Scientist: The target is a DNA-binding response regulator of the LytR/AlgR family from Bacteroidota, possibly just one domain of it. The site is a patch of strands and adjoining loops, and the binder is a nanobody.

Target sequence: MPEQELRQENQTAVTISDSMDLSFLYFRYDRKMVKVMLNDIQYIESLKDYVRINTTKGPVITKYAITSLEAVLPSLSFIRVHRSYLVSLDKIDSYTQDEISIANIIMPIGKMYRMQVLGILTQSNS

Starting nanobody: QVQLQESGGGLVQAGGSLRLSCAASGSISDAALVGWYRQAPGKQREFVAISIEGDKYYAGSVKGRFTISRDNAKNTVYLQMNSLEPEDTAVYYCNVEKLGSSYWGQGTQVTVSA

This is the structural model for those sequences.
């Protein structure tokens, strides 16, 4: 008798390494825990109480606060660019003063994020 | 794998109503997200309404006027649009997301005249 549907919370990566291709997190998706490799993540979009984790292997939608996810992801690899967007630095195709492009998706750089984001991006490309 | 076809768009006067339908070629009962997005000329595509695990969310500009629903038996997603305003003029896109897969319709034009 299943008297308990365990509410599985999102977890931090099981193994942290110097390489993102070995790091992963488990996320709750449709009552199962789905492994997401950090190197597969392109960008993350906030959808109210949920995030859409956009990966090279397709999207994963999970109940998670974007601020909490920002806190657990490697800060040298992921950057918050907007109240609704967190992006993988290695996946940025192009940028302007106001926008970032990843995988043919254009997202805004929020006004309050602009100085920090452009500072990081110009260091990477200068 | 899943094909989506929107219908129900057209020209309507301000204050009017339209109901958009999105027919799926396969089951949507296992979809994690069903939603409607829109794109006005010269603007980025924007979220309008989404349903995730029975929770419904709306853009602030349409809250109280638009209602998303679905009928899993008919594999159809709906958007009821009431009290339409000229600012609602856009191409409306249906979206269905399953684990690892995202499907989009071709879009249907909604034009709201003053």
């Amino acid at each position: 008798m299943p008297e308990q549907e365990l509410r599985q919370e999102n977890q931090t990566a099981v193994t942290i390494s110097d390489s993102m291709d070995l790091s992963f997190l488990y996320f709750r998706y449709d009552r199962k825990m789905v492994k997401v490799m950090l190197n597969d993540i392109q960008y993350i979009e906030s959808l109210k109480d949920y995030v859409r984790i956009n990966t090279t292997k397709g999207p994963v939608i999970t109940k998670y606060a974007i601020t909490s996810l920002e806190a657990v992801l490697p800060s040298l690899s992921f950057i918050r660019v907007h109240r609704s967007y967190l992006v993988s630095l290695d996946k940025i195709d192009s940028y302007t003063q106001d926008e970032i492009s990843i995988a043919n998706i254009i997202m805004p750089i929020g006004k309050m994020y602009r100085m920090q984001v452009l500072g990081i991006l110009t260091q990477s490309n200068s | 794998q899943v094909q989506l076809q929107e219908s129900g768009g057209g020209l309507v006067q301000a204050g009017g109503s339209l109901r958009l339908s999105c027919a799926a070629s396969g089951s949507i009962s296992d979809a994690a997200l069903v939603g409607w997005y829109r794109q006005a000329p010269g603007k980025q595509r924007e979220f309008v309404a989404i349903s995730i695990e029975g929770d419904k969310y709306y853009a602030g500009s349409v809250k109280g006027r638009f209602t998303i629903s679905r009928d899993n038996a008919k594999n159809t997603v709906y958007l009821q649009m009431n009290s339409l305003e000229p600012e609602d003029t856009a191409v409306y896109y249906c979206n269905v997301e399953k684990l690892g897969s995202s499907y989009w319709g071709q879009g249907t034009q909604v034009t709201v005249s003053a």

How do they meet?

Colleague: The structures and binding changes here are all computed predictions, not observations. Numbering runs sequentially along each chain, without an antibody scheme. In the binder's CDR1, A32 touches target Y29, and L33 touches target I61. Its CDR2 residues I50, I52 and Y57 cover the target from L47 to Y50. In its CDR3, E97 forms a salt bridge with target R52, while L99 and G100 meet target Y29 and P59.

Scientist: What does mutating the nanobody with D30→S/L99→P/G100→T do?

Colleague: Predicted binding is weaker, with no reliable pose. Binder L99 had a backbone hydrogen bond to target Y29, and G100 had one to target P59. Proline and threonine may constrain that backbone, though the three mutations cannot be separated.

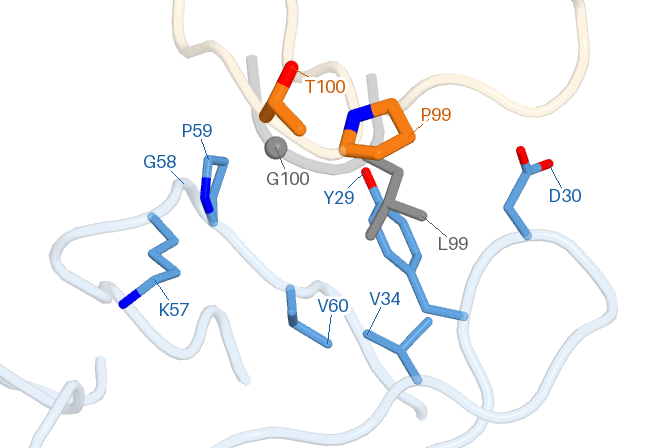
L99→P/G100→T near target Y29, V34 and P59, with old side chains gray, new ones orange and target residues blue. Dashes in these pictures mark polar contacts in a single prediction; the discussion ignores those that don't recur across predictions.

Scientist: What about I52→F, in CDR2?

Colleague: It is predicted to be harmful. Isoleucine rests against target Y50 and I61, whereas the mutant cannot be placed with confidence. A rigid ring may fit that space poorly.

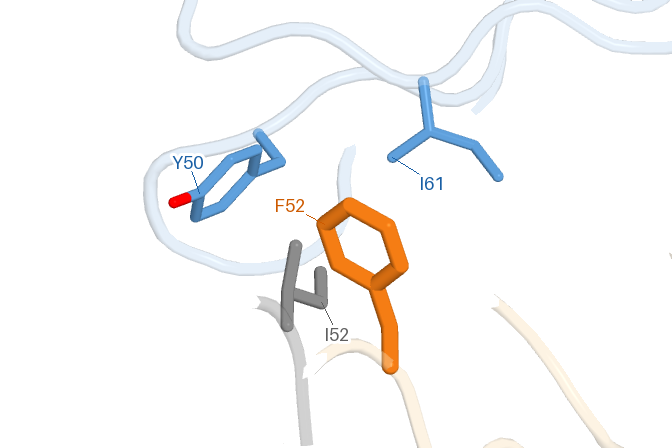
I52→F beside target Y50 and I61.

Scientist: And S101→L, in CDR3?

Colleague: That is predicted to be damaging, and the pose becomes uncertain. Serine only grazed target P59, so the contacts don't explain the loss.

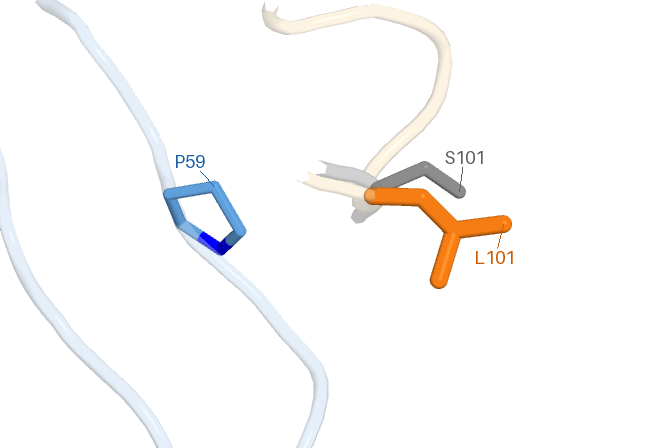
S101→L near target P59, overlaid on the parent's pose.

Scientist: How does G100→E fare next door?

Colleague: Predicted binding is weaker. Glycine bonded to the backbone of target P59, and with glutamate no dependable arrangement emerges. A negative charge may be unwelcome here, or glycine's flexibility may be missed.

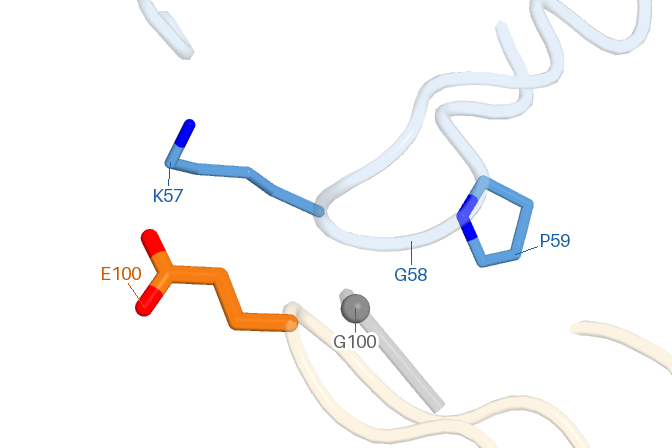
G100→E beside target K57, G58 and P59.

Scientist: What happens with I50→L/D55→T/L99→M?

Colleague: Together they are predicted to be tolerated, without a gain, so the parent sequence stays. Binder L50 still meets target L47, and T55 gives up only a faint contact with target Y50. Binder M99 keeps its hold on target Y29 while trading V34 for K32. Similar hydrophobic side chains seem able to do similar jobs.

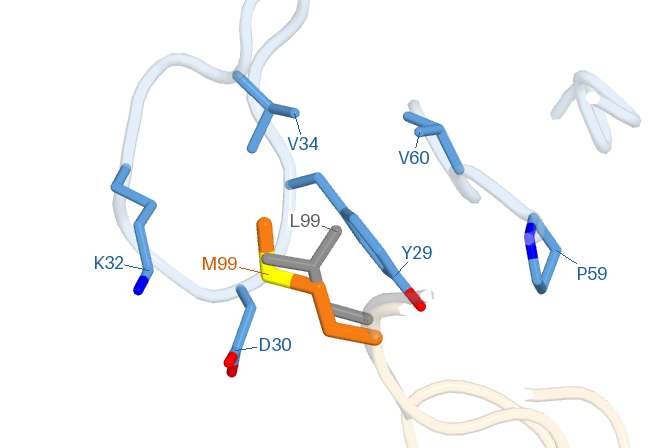
L99→M among target Y29, K32 and V34.

Scientist: What about G100→R?

Colleague: Predicted binding is much stronger, and this becomes the parent sequence. Arginine keeps the backbone bond to target P59, lies along target K57, G58 and V60, and hydrogen-bonds to target T55 and the K35 backbone. So glycine is dispensable, and a long side chain apparently reaches unused surface. Elsewhere, binder D30 and A32 gain backbone hydrogen bonds to target Y29, and binder E53 meets target Y50, while binder S102 loses its packing against target P59.

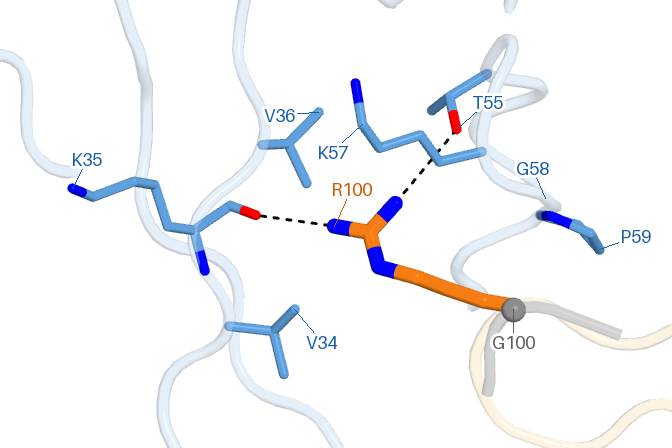
G100→R among target K35, T55, K57, G58 and P59.

Scientist: On that parent, what does L33→D do in CDR1?

Colleague: It is predicted to be very damaging, leaving no trustworthy pose. Leucine lay against target I61, and putting a charge on that hydrophobic surface is probably costly.

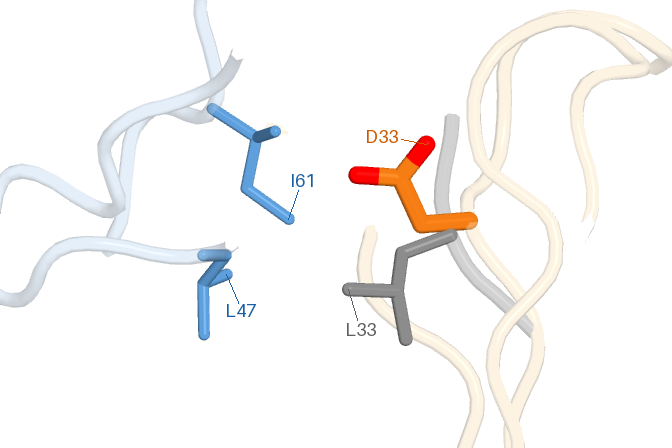
L33→D near target L47 and I61, overlaid on the parent's pose.

Scientist: And D30→Q/A31→G/E97→A?

Colleague: The set is predicted to be harmless but no better, and is not kept. Binder A97 loses the salt bridge to target R52, and binder positions 30 and 32 lose their bonds to target Y29. Meanwhile, the binder's framework residues Y37 and Q44 gain hydrogen bonds to target E45 and E99, which may compensate. The salt bridge appears nonessential.

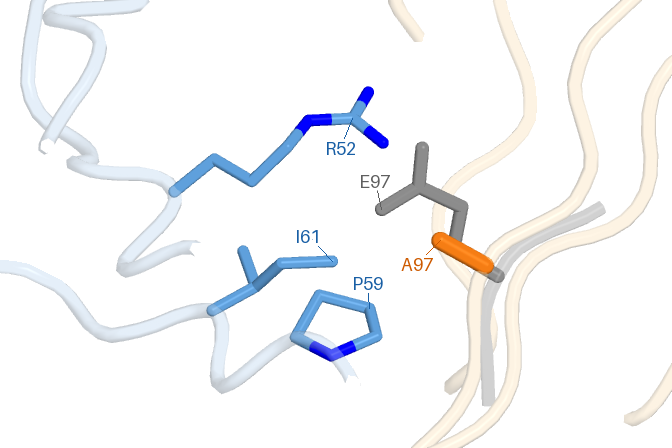
E97→A beside target R52, P59 and I61.

Scientist: How about D30→N/E97→T/S102→I?

Colleague: This design is predicted to be advantageous and becomes the parent sequence. Binder T97 replaces the salt bridge with a hydrogen bond to target R52 and sits against P59 and I61. Binder I102 leans on target R52 and P59, where serine hardly reached. The framework also gains contacts with target E45, K48 and P108, although binder N30 lets go of target Y29 and some other CDR1 and CDR2 contacts lapse. Closer CDR3 packing may explain the gain, but no mutation earns sole credit.

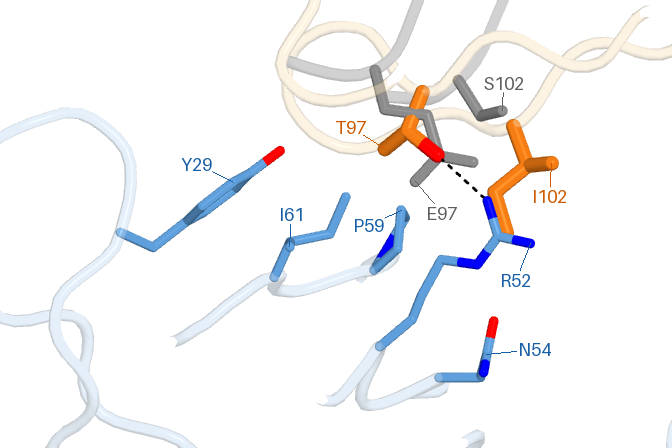
E97→T/S102→I beside target R52, P59 and I61.

Scientist: What comes of A32→W/Y57→G/T97→F?

Colleague: Predicted binding is far weaker, and the placement is unresolved. Glycine removes the binder tyrosine that covered target K48, D49 and Y50 and hydrogen-bonded to D49. The new rings might also crowd target Y29 and R52. Any of these could be responsible.

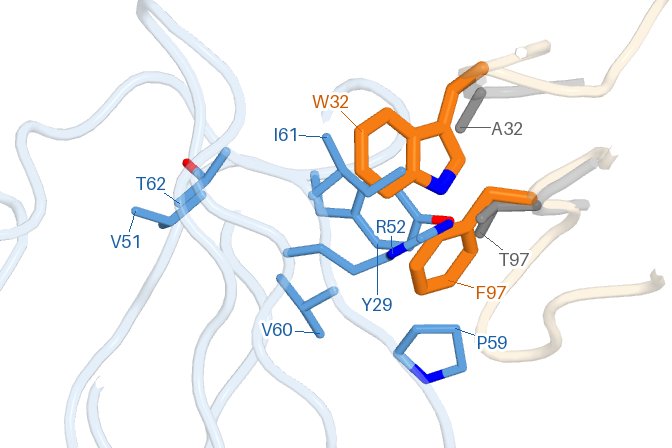
A32→W/T97→F near target Y29, R52, P59 and I61, overlaid on the parent's pose.

Scientist: What does I52→F do in the current parent sequence?

Colleague: It is predicted to be very harmful. Isoleucine's fit against target Y50 and I61 again gives way to an uncertain pose. A loss in both backgrounds suggests that the ring itself is the problem.

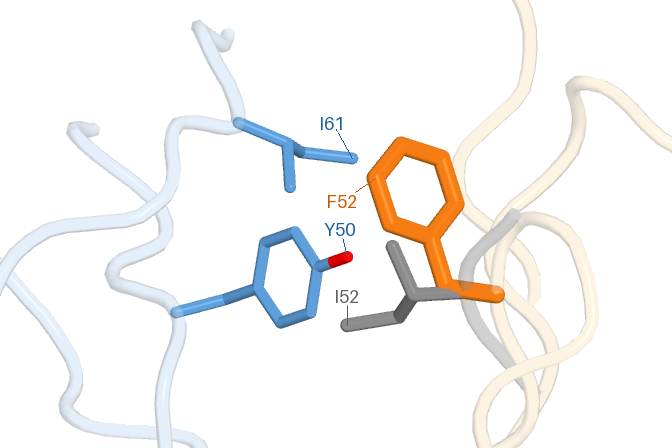
I52→F with target Y50 and I61.

Scientist: And L33→D in this background?

Colleague: Predicted binding is again much weaker, with no convincing complex. That supports the idea that target I61 needs a nonpolar partner here.

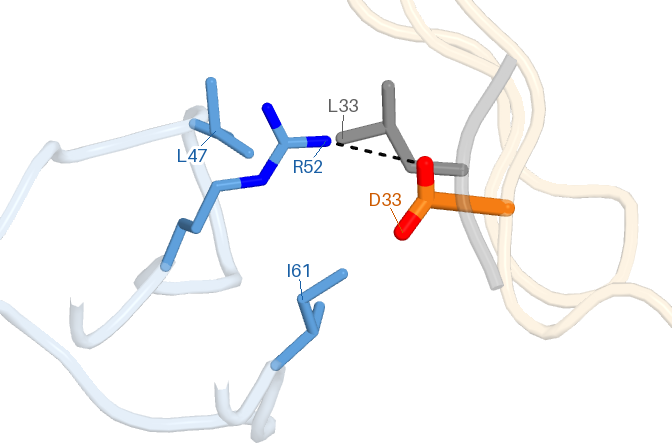
L33→D near target L47, R52 and I61.

Scientist: What about A32→D/D55→K/R100→F?

Colleague: The combination is predicted to be helpful and is carried forward. Binder F100 gives up arginine's hydrogen bond to target T55, but lies on target K57, G58 and V60 and retains a backbone bond with P59. This suggests that the position can work through packing, without a positive charge. Binder D32 only brushes target Y29, and binder K55 has no lasting contact. Elsewhere, binder A31 meets target D30, binder E53 hydrogen-bonds to target Y50, and binder T97 presses against target R52, while binder L99 loses its bond to target Y29. The gain belongs to the whole set.

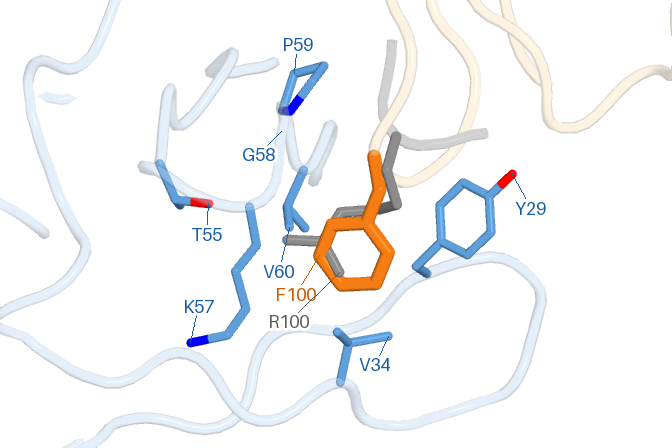
R100→F among target T55, K57, G58, P59 and V60.

Scientist: How does I52→L/Y57→G/S101→G compare with that parent?

Colleague: It is predicted to be severely damaging, and no pose is credible. Binder I52 and Y57 both touched target Y50, so reshaping one and stripping the other may undo the CDR2 patch. The role of binder G101 is unclear.

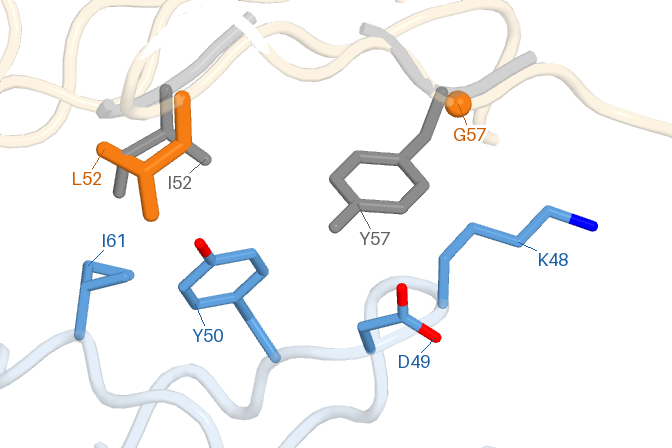
I52→L/Y57→G beside target K48, D49, Y50 and I61.

Scientist: And L33→V/Y57→D/K98→V?

Colleague: Predicted binding is far weaker, without a settled pose. Binder V33 may fall short of target I61, and binder D57 would replace a ring with a negative charge near target D49. Binder K98 had only marginal contacts, but its mutation cannot be ruled out.

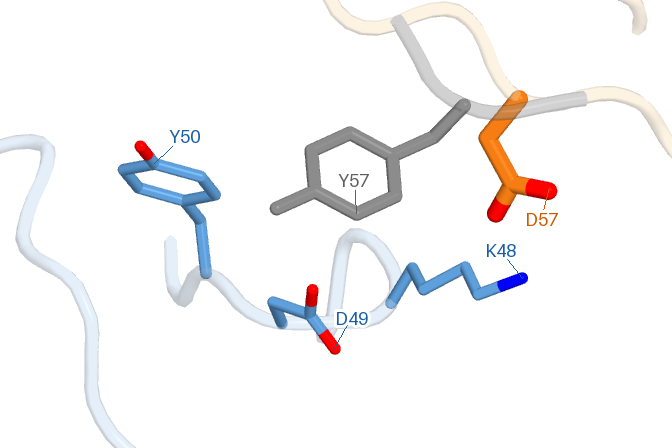
Y57→D beside target K48, D49 and Y50.

Scientist: What does Y57→K/T97→Y/L99→F give?

Colleague: This design is predicted to be very harmful, and its position on the target is uncertain. It removes the tyrosine bonded to target D49, puts a ring where threonine fitted against target R52, P59 and I61, and enlarges the residue on target Y29, V34 and V60. Lost packing and crowding are both plausible.

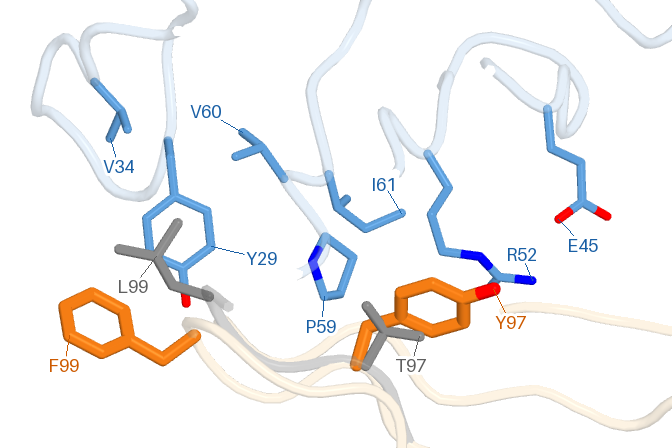
T97→Y/L99→F near target Y29, V34, R52 and I61, overlaid on the parent's pose.

Scientist: What about F100→M alone?

Colleague: Predicted binding is weaker. Methionine touches the same target residues, K57, G58 and V60, and keeps the backbone bond with P59, so the contacts offer no explanation. Perhaps a flat ring covers that surface better.

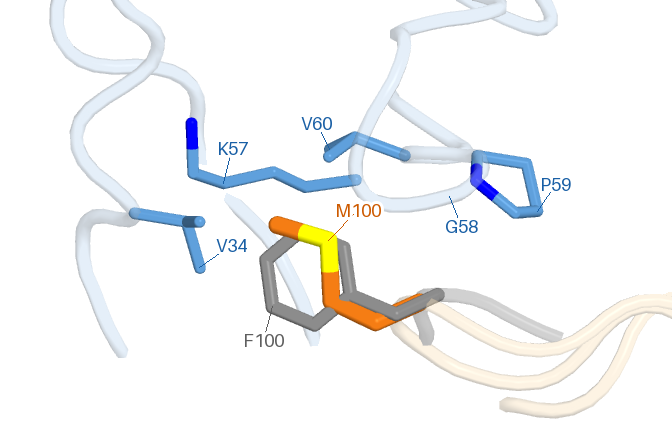
F100→M beside target K57, G58, P59 and V60.

Scientist: And L99→R/F100→Y/S101→G?

Colleague: These are predicted to be highly damaging. Binder R99 makes a backbone hydrogen bond to target Y29 but loses leucine's packing against Y29, V34 and V60. Binder Y100 merely skims target P59, and binder E53 loses its bond to target Y50. A charge on the hydrophobic patch may dislodge the loop.

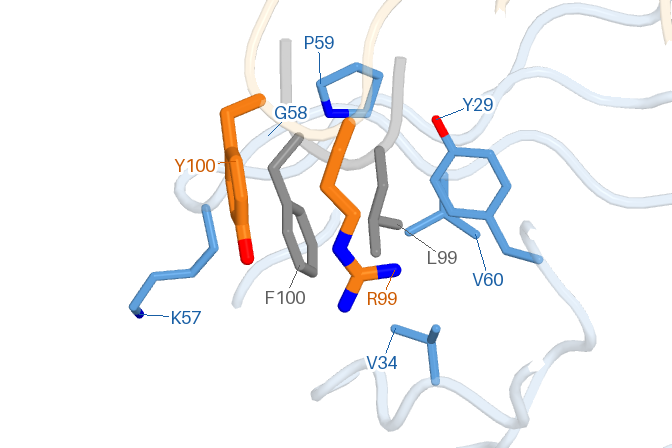
L99→R/F100→Y near target Y29, V34, P59 and V60.

Scientist: What does F100→Y do by itself?

Colleague: It is predicted to be tolerated, with no advantage, so the parent sequence stays. Tyrosine preserves the packing against target K57, G58 and V60 and the backbone bond with P59. The previous loss therefore probably involves L99→R, S101→G or their interplay with tyrosine.

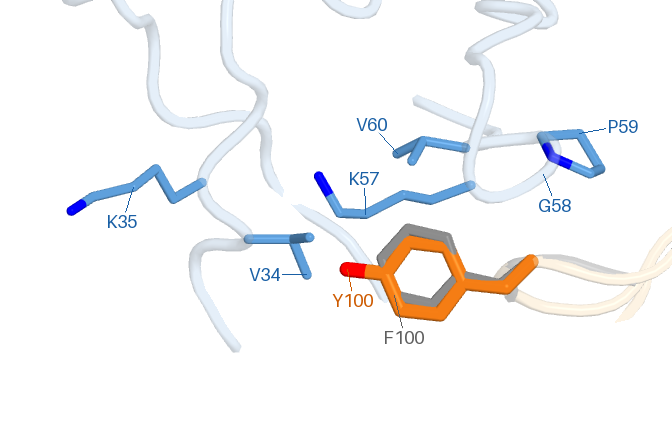
F100→Y beside target K57, G58, P59 and V60.

Scientist: Which design is best overall?

Colleague: The one carrying D30→N/A32→D/D55→K/E97→T/G100→F/S102→I. Its predicted binding is much stronger than the starting nanobody's, and its interface is modelled with confidence.

Its sequence: QVQLQESGGGLVQAGGSLRLSCAASGSISNADLVGWYRQAPGKQREFVAISIEGKKYYAGSVKGRFTISRDNAKNTVYLQMNSLEPEDTAVYYCNVTKLFSIYWGQGTQVTVSA

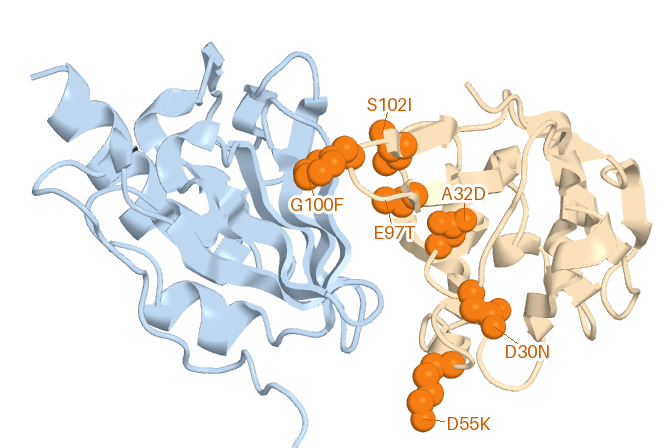
The whole final complex, with the target pale blue, the binder pale orange and side chains changed from the start as orange spheres.

Scientist: So what does this target want from a binder?

Colleague: The predictions favor a large side chain at binder position 100, lying along target K57, G58 and V60 with its backbone bonded to P59. Arginine does far better than glycine, and in the best design phenylalanine or tyrosine beats methionine. Nearby, they favor a compact threonine at binder 97 together with isoleucine at 102, facing target R52 and P59, and leucine or methionine at binder 99 against target Y29.

They also favor keeping the binder's aliphatic L33 and I52 on target I61, an aliphatic residue at binder 50 on target L47, and binder Y57 across target K48 to Y50. Every design replacing that tyrosine has much weaker predicted binding, although each carries other mutations too. In the binder, the clearest things to avoid are aspartate at 33, phenylalanine at 52, glutamate at 100 and leucine at 101. Rings at 97 and proline or arginine at 99 also look unfavorable, but that evidence comes only from combinations.